# A nanobody against NADPH:quinone oxidoreductase 2

The starting design is a nanobody (VHH) seated against a helix and neighbouring strands of NADPH:quinone oxidoreductase 2 from Algibacter lectus. All structures and binding effects here are computed predictions, and experiments might show otherwise.

Target sequence: MCKILKYNINMKIAVTSANGKLGSTIVENLIELVGKEHVIGIARSPEKAKHLGIEIRKGDYNSREEFDAALQGIDVVMLLSGMDEPDKRIQQHRNVIDAAVSNGVKKIVYTSIVGDEKNTAFSL

Starting nanobody: EVQLVESGGGLVQAGESLRLSCAASGSISSILIMGWYRQPPGKQREGVAAIFYNGRTSYAESVKGRFAISKANAKNTVYLQMNSLRPEDTAVYYCKVLTAYGFYWGQGTQVTVSS

Computed backbone of the complex, before any changes:
């Protein structure tokens, strides 16, 4: 039997809006860094993100209930935000954050940044 | 901003070992994941090993049992111990990190394994 210190390799990182330009870039970089078995995509229409080659779960930012389901077993959420109207984005982000807390997510990384500077995929 | 410097590459015979180091500097308090990917000659880049902020690790199937990733938090350095090297492990190895602000990677270090 593996020791408790042999580390559980079930670490899961979820990327919201995985079918979008930024989301798919983050997913590809994560796959390269940690491997596809650790990366979960979340998309409003999962069929449109299947080309990423990882597990895709359904999640509409407007549905707390869908995110409650989508974030099961997730350790880290990469929450993507657009430059959309603040009032709409605040409520949408609250749905995701509340679902993450309910599921025991350990870290939420908030980003709206498009990477392409120096040697980073996204930066401010 | 994070800067990464890899070292420890070289030419070795099949079956031998190498240890790669990656020293991180700059805004290092935000590092969530550190790891390695490689670019074999004429092939696509592929992930090798990673270590998460909580000490958990992940490995490519092709290196499991032969490679071990570790970190020295006090030095902000990640190590890749590569044992039982094979010619197929020949590649440029890159250190890569995820921070709250993005992905960063170094310039790479060459590992060449001769049969």
């Amino acid at each position: 039997m593996c020791k408790i210190l042999k580390y559980n390799i079930n670490m899961k990182i979820a990327v919201t809006s995985a079918n979008g330009k930024l989301g798919s870039t983050i997913v590809e970089n994560l796959i390269e860094l940690v491997g596809k078995e650790h990366v979960i995509g979340i998309a409003r229409s999962p069929e449109k993100a299947k080309h990423l080659g990882i597990e895709i779960r359904k999640g509409d930012y407007n549905s707390r209930e869908e995110f409650d389901a989508a974030l099961q077993g997730i350790d880290v959420v990469m929450l993507l935000s657009g430059m959309d109207e603040p009032d709409k984005r605040i409520q949408q982000h609250r749905n995701v954050i509340d679902a993450a807390v309910s599921n025991g997510v350990k870290k939420i990384v908030y980003t709206s940044i498009v990477g392409d500077e120096k040697n980073t995929a996204f930066s401010l | 901003e994070v800067q990464l410097v890899e070292s420890g590459g070289g030419l070795v015979q099949a079956g031998e070992s190498l240890r790669l180091s990656c020293a991180a500097s700059g805004s290092i308090s935000s590092i969530l994941i550190m790891g390695w990917y490689r670019q074999p000659p004429g092939k696509q880049r592929e992930g090798v090993a990673a270590i998460f902020y909580n000490g958990r690790t992940s490995y490519a199937e092709s290196v499991k049992g032969r490679f071990a990733i570790s970190k020295a938090n006090a030095k902000n350095t990640v190590y890749l111990q590569m044992n039982s090297l094979r010619p197929e492990d020949t590649a440029v190895y890159y250190c890569k990190v995820l921070t709250a602000y993005g992905f960063y990677w170094g310039q790479g270090t060459q590992v060449t394994v001769s049969s």

Numbering runs sequentially along each chain, with no antibody scheme. Residues belong to the binder unless assigned to the target.

CDR1 rests Ile33 on target Leu33 and Val34. CDR2 sets Phe52 against target Met11, Ile13 and Val34, while CDR3 lays Phe103 along the helix. Lys96 and framework Arg45 both form salt bridges with target Glu32. Each mutant is built on the baseline, the best design so far, and compared with it.

## CDR2 and position 35

Versus the baseline, p.Gly35Met + p.Tyr53Gln is predicted to bind far worse. Gly35 only grazes target Leu33, and Tyr53 lies against target Lys107. The mutant cannot be placed reliably. Methionine may crowd the space that glycine leaves, and glutamine lacks a ring to lay against the lysine.

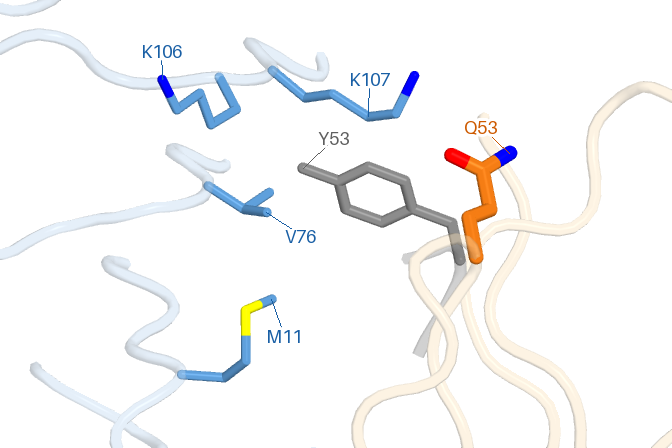
Close-up of p.Tyr53Gln overlaid on the baseline pose, with the old side chain gray, the new one orange, and target Met11, Val76, Lys106 and Lys107 blue. The close-ups each come from a single predicted structure, whose polar contacts are dashed; some don't hold up in repeat predictions, and the text doesn't count them.

The binder is changed by p.Ser58Ile + p.Tyr59Gly. Predicted binding is about the same, so the baseline stays. Ser58 hydrogen-bonds to target His38 and the target Val34 backbone, whereas isoleucine simply packs against both. Position 59 remains marginal, and Ala50 loses target Val34. Added nonpolar contact may offset the missing bonds.

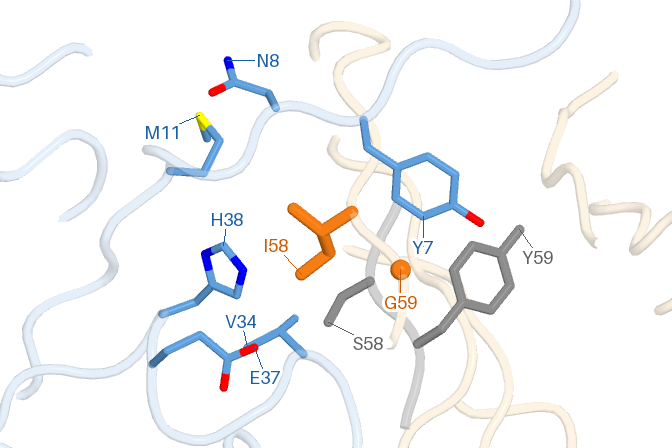
The site of p.Ser58Ile + p.Tyr59Gly, with target Tyr7, Val34, Glu37 and His38.

With p.Arg56Glu + p.Ser58Thr, modelled target engagement improves, and both replacements enter the baseline. Glu56 touches target Met11 as arginine did. Thr58 gives up the backbone bond but packs against target Val34 and His38, keeping the hydrogen bond to the histidine. Offering both a methyl and a hydroxyl plausibly suits this spot, although the charge reversal at 56 could also contribute.

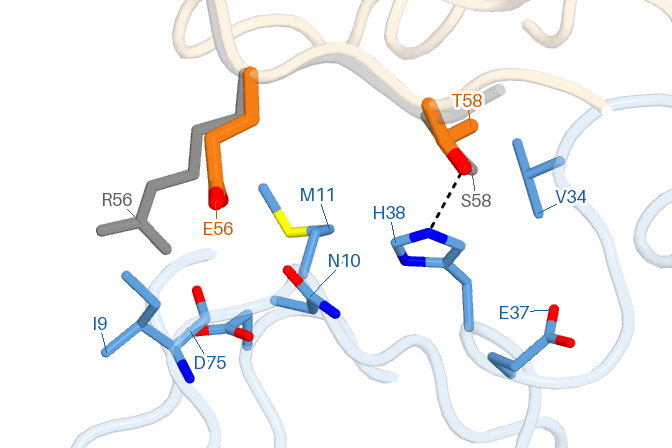
Target Met11, Val34 and His38 around p.Arg56Glu + p.Ser58Thr.

Against this new baseline, p.Gly35Glu + p.Thr58Ile is expected to bind far worse. The nanobody adopts a different pose, in which Glu35 hydrogen-bonds to target Asn29 and both new side chains meet target Leu33. Position 58 leaves target Val34 and His38. Since Ile58 is tolerated in an earlier mutant, suspicion falls on placing glutamate beside a hydrophobic surface.

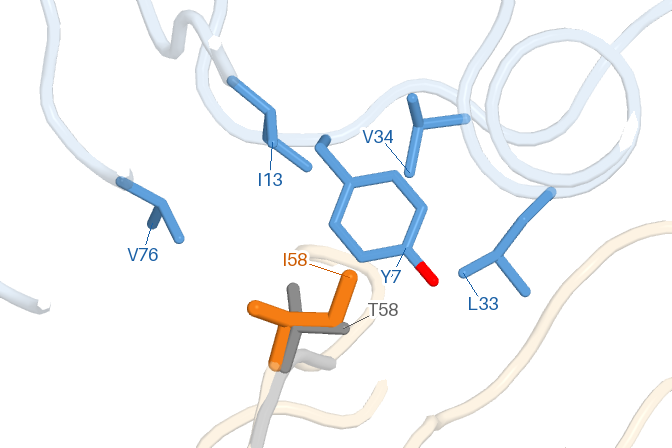
View of p.Thr58Ile with target Ile13, Leu33 and Val34, the old binder overlaid on the new pose.

## The hydrophobic contacts

The next mutant carries p.Val97Ile + p.Leu98Ser. What follows is a severe impairment of predicted binding. In the baseline, Val97 brushes target Leu33 and Leu98 rests on target Met78, in a strand. No dependable pose emerges for the mutant, perhaps because small, polar serine cannot cover the methionine.

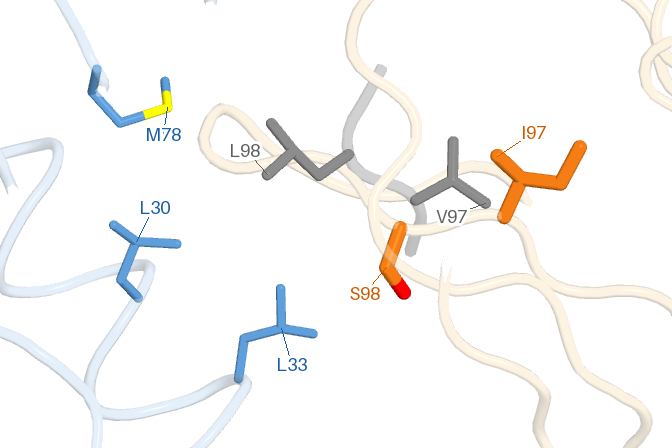
Close-up of p.Val97Ile + p.Leu98Ser with target Leu30, Leu33 and Met78.

The effect of p.Phe52Thr + p.Thr58Gln is a large reduction in computed engagement. Phe52 spans target Met11, Ile13, Val34 and His38, and Thr58 shares the last two. Threonine probably cannot replace that broad ring, and glutamine may be too long to keep the histidine bond. The mutant's own placement is uncertain.

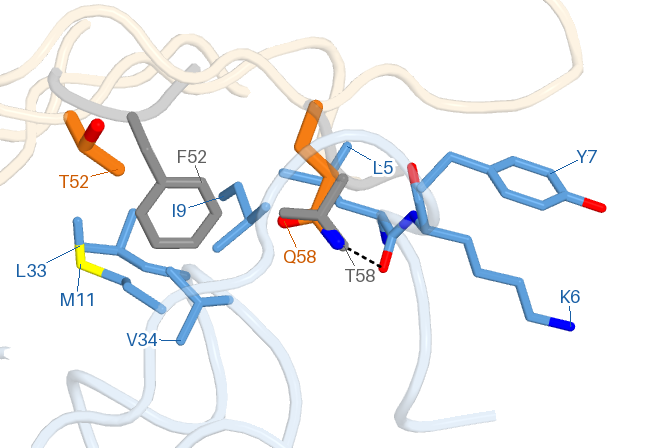
The replacements p.Phe52Thr + p.Thr58Gln, with target Tyr7, Met11, Leu33 and Val34.

Compared with the baseline, p.Ile33Met + p.Ala100Met is predicted to bind much more weakly. Ile33 sits on target Leu33 and Val34, while Ala100 skims target Val109, Asn119 and Phe122. Compact, branched isoleucine may fit the helix better than flexible methionine, but without a trustworthy mutant pose the cause stays open.

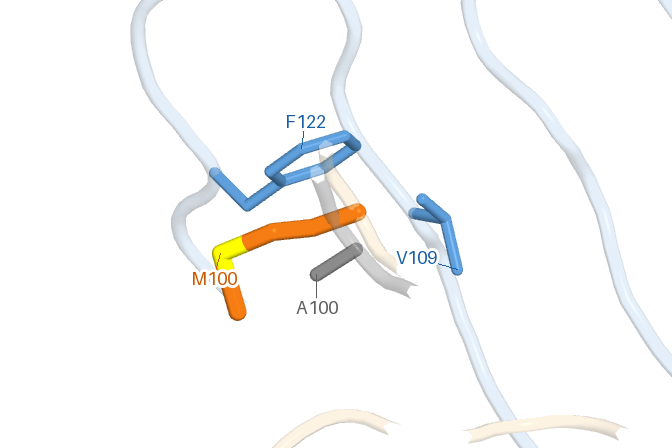
Overlay of p.Ala100Met on the baseline pose, beside target Val109 and Phe122.

Next comes p.Phe52Ala + p.Phe103Ile. Modelled binding is greatly impaired, and no convincing pose remains. Phe103 normally covers target Ile26, Asn29, Leu30 and Leu33, and Phe52 covers the patch around target Val34. Removing both rings presumably strips away much of the hydrophobic contact, though their shares cannot be separated.

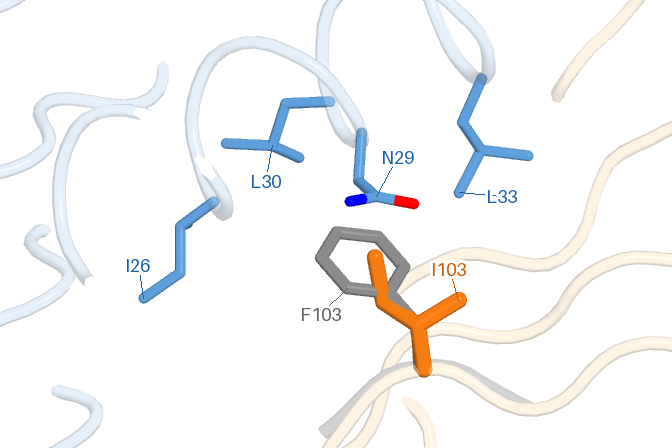
Target Ile26, Asn29, Leu30 and Leu33 around p.Phe103Ile, overlaid on the baseline pose.

Under p.Ala50Val + p.Gly102Lys, predicted engagement falls far below the baseline. Ala50 nestles against target Leu33 and Val34, yet the larger valine hardly reaches them as the pose shifts. Tyr37 gains target Leu33, but Thr58 loses target Val34 and its bond to target His38. Position 102 has no stable contact in either form, so valine may be wedging the surfaces apart.

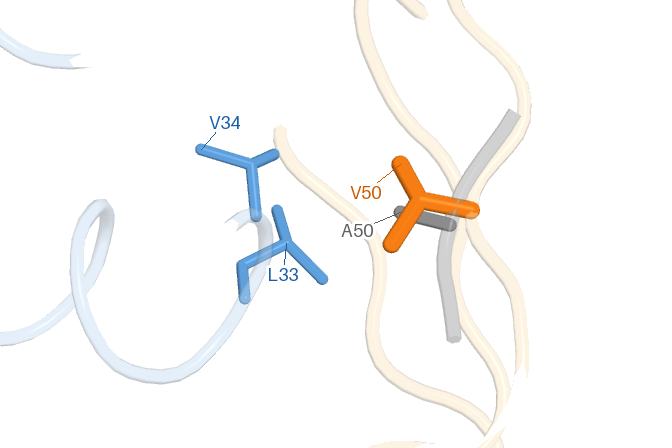
Close-up of p.Ala50Val with target Leu33 and Val34.

## CDR1 and its surroundings

Versus the baseline, p.Gly35Ala + p.Tyr101Ser binds worse in the prediction. Ala35 loses glycine's faint contact with target Leu33. Tyr101 grazes target Asn119 and Phe122, whereas serine meets target Thr111 in a shifted pose. Despite new contacts elsewhere, Ile33 leaves target Val34 and the Arg45 salt bridge breaks, which may explain the decline.

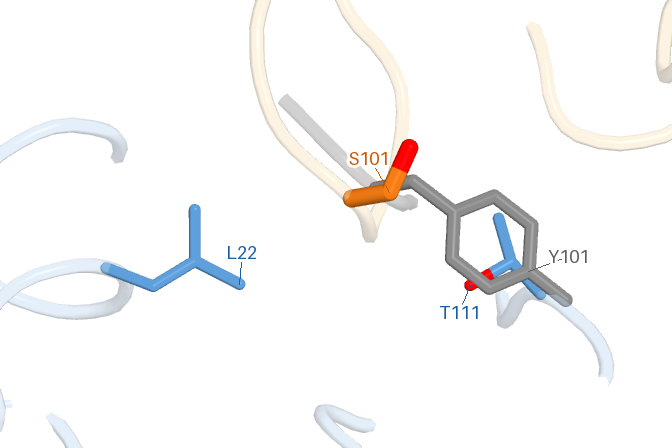
View of p.Tyr101Ser with target Leu22 and Thr111, the old binder overlaid on the new pose.

The binder is changed by p.Ile28Thr + p.Ser29Asp. Predicted binding is enhanced, and both replacements join the baseline. Neither position touches the target consistently, before or after. The loop becomes more polar and gains a negative charge, but the contacts do not explain the gain.

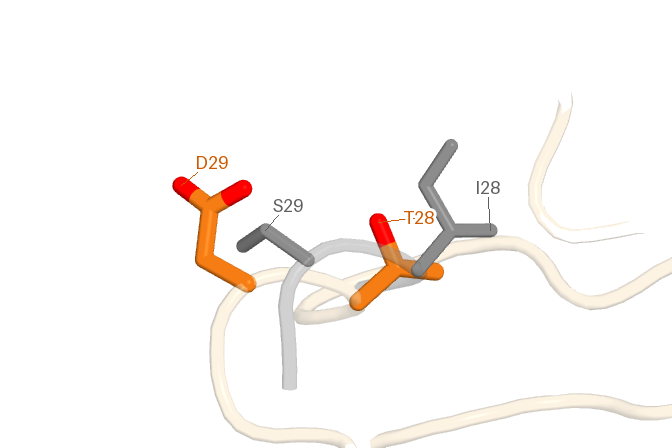
Close-up of p.Ile28Thr + p.Ser29Asp, with no target residue near enough to draw.

With p.Ile33Arg + p.Ala50Ser, computed engagement is sharply reduced relative to the updated baseline. Both original side chains lie on target Leu33 and Val34, and the mutant finds no reliable seat. A charge and a hydroxyl are probably poor partners for a patch whose side chains offer no hydrogen bonds.

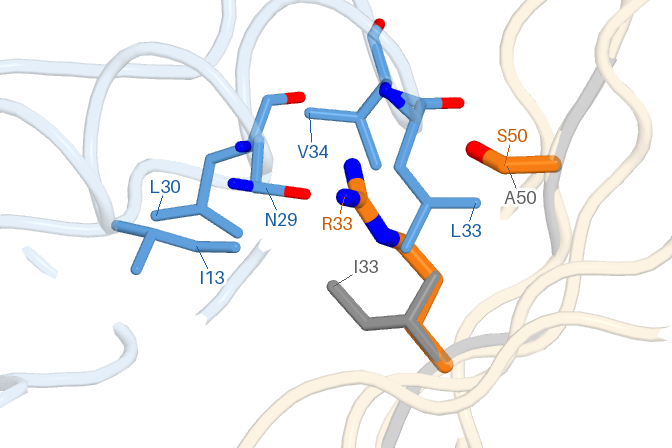
Overlay of p.Ile33Arg + p.Ala50Ser on the baseline pose, with target Leu30, Leu33 and Val34.

## The polar contacts and the rim

Relative to the baseline, p.Lys96Leu + p.Tyr104Asn is expected to bind far worse. Lys96 hydrogen-bonds to target Asn29, pairs with target Glu32 and leans on target Leu33. Leucine keeps only the last contact. Asn104 loses tyrosine's light touch on target Asn119, the pose shifts, and the Arg45 salt bridge goes too. Losing both charge pairs is a likely cause.

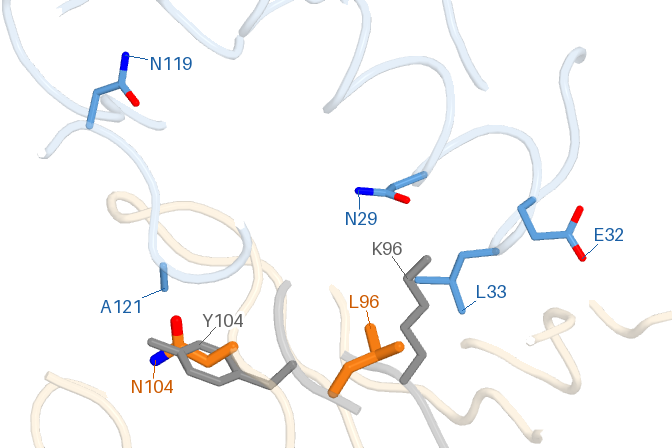
Target Asn29, Glu32, Leu33 and Asn119 around p.Lys96Leu + p.Tyr104Asn.

The replacements p.Asn54Val + p.Ala100Ile come next, and they impair modelled binding. Position 54 still touches target Met11, and position 100 still skims target Val109 and Tyr110. Elsewhere, Thr58 trades its hydrogen bond with target His38 for one to the target Val34 backbone. That exchange may matter, as the local contacts explain little.

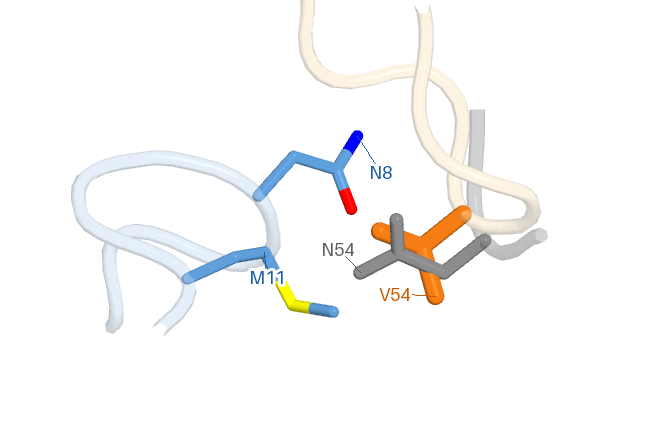
Close-up of p.Asn54Val with target Asn8 and Met11.

For p.Leu32Asp + p.Lys96His, predicted engagement is far below the baseline, and the pose is unresolved. Leu32 lies against target Lys107, and any attraction between aspartate and that lysine appears insufficient to rescue the mutant. Histidine, shorter than lysine and mostly neutral, is unlikely to preserve the salt bridge to target Glu32.

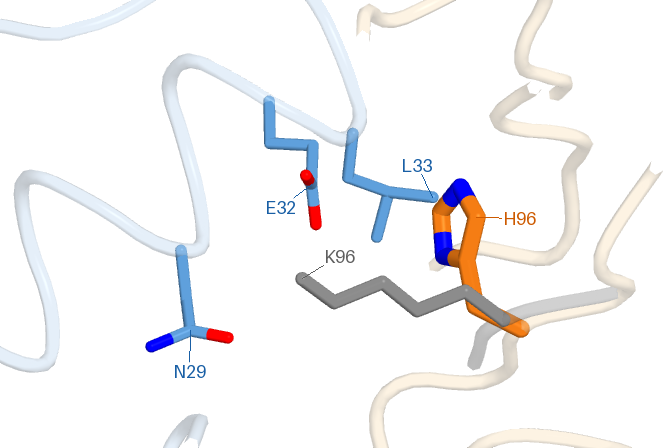
Overlay of p.Lys96His on the baseline pose, with target Asn29, Glu32 and Leu33.

Versus the baseline, p.Gly35Pro + p.Ala100Lys is computed to bind far worse. Both positions go from glancing contacts to closer packing, Pro35 on target Leu33 and Lys100 on target Thr111. However, the pose shifts: Ile33 loses target Val34, Ala50 loses target Leu33, and the Arg45 salt bridge breaks. The new contacts apparently cannot repay those losses, and proline may also strain the backbone.

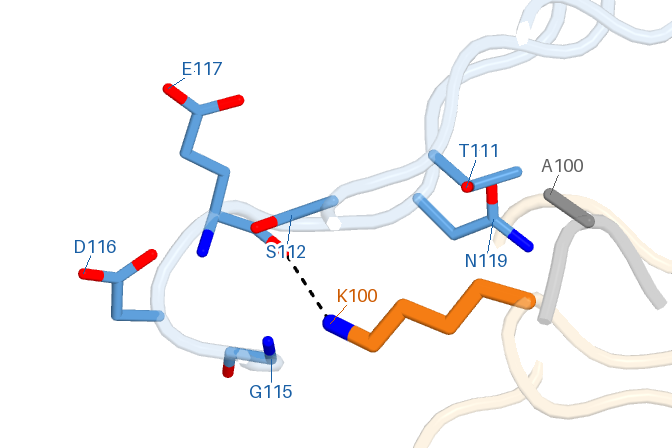
View of p.Ala100Lys with target Thr111, Asp116 and Glu117, the old binder overlaid on the new pose.

## The interface as a whole

The best design carries p.Ile28Thr + p.Ser29Asp + p.Arg56Glu + p.Ser58Thr. It is predicted to bind far better than the start, with a confidently modelled interface.

Final nanobody: EVQLVESGGGLVQAGESLRLSCAASGSTDSILIMGWYRQPPGKQREGVAAIFYNGETTYAESVKGRFAISKANAKNTVYLQMNSLRPEDTAVYYCKVLTAYGFYWGQGTQVTVSS

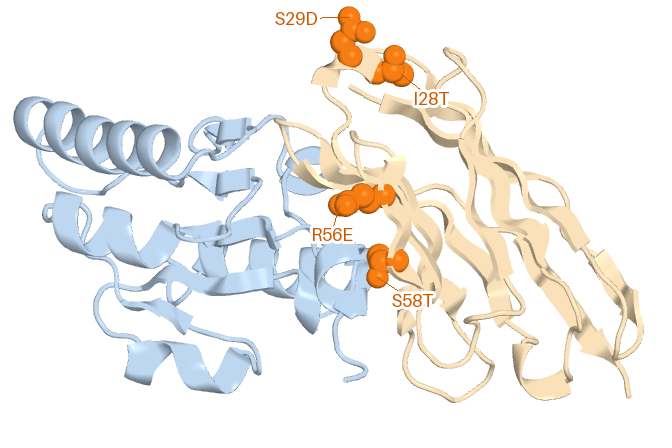
The whole final complex, with the target pale blue, the binder pale orange, and side chains that differ from the start as orange spheres.

The predictions favor hydrophobic cover on and around target Leu33 and Val34: branched Ile33, small Ala50, and aromatic Phe52 and Phe103. Leu98 extends that cover to target Met78, and Leu32 and Tyr53 to target Lys107. They also favor positive side chains at 45 and 96 facing target Glu32, and a compact hydroxyl-bearing residue at 58 beside target His38. Thr58 comes with Glu56, and Thr28 with Asp29. As every replacement is tested in a pair, preferences at single positions remain inferences.

The predictions argue against replacing Gly35, enlarging Ala50 or Ala100, shrinking the aromatic contacts, putting polar groups on the hydrophobic patch, and removing the charge at 96.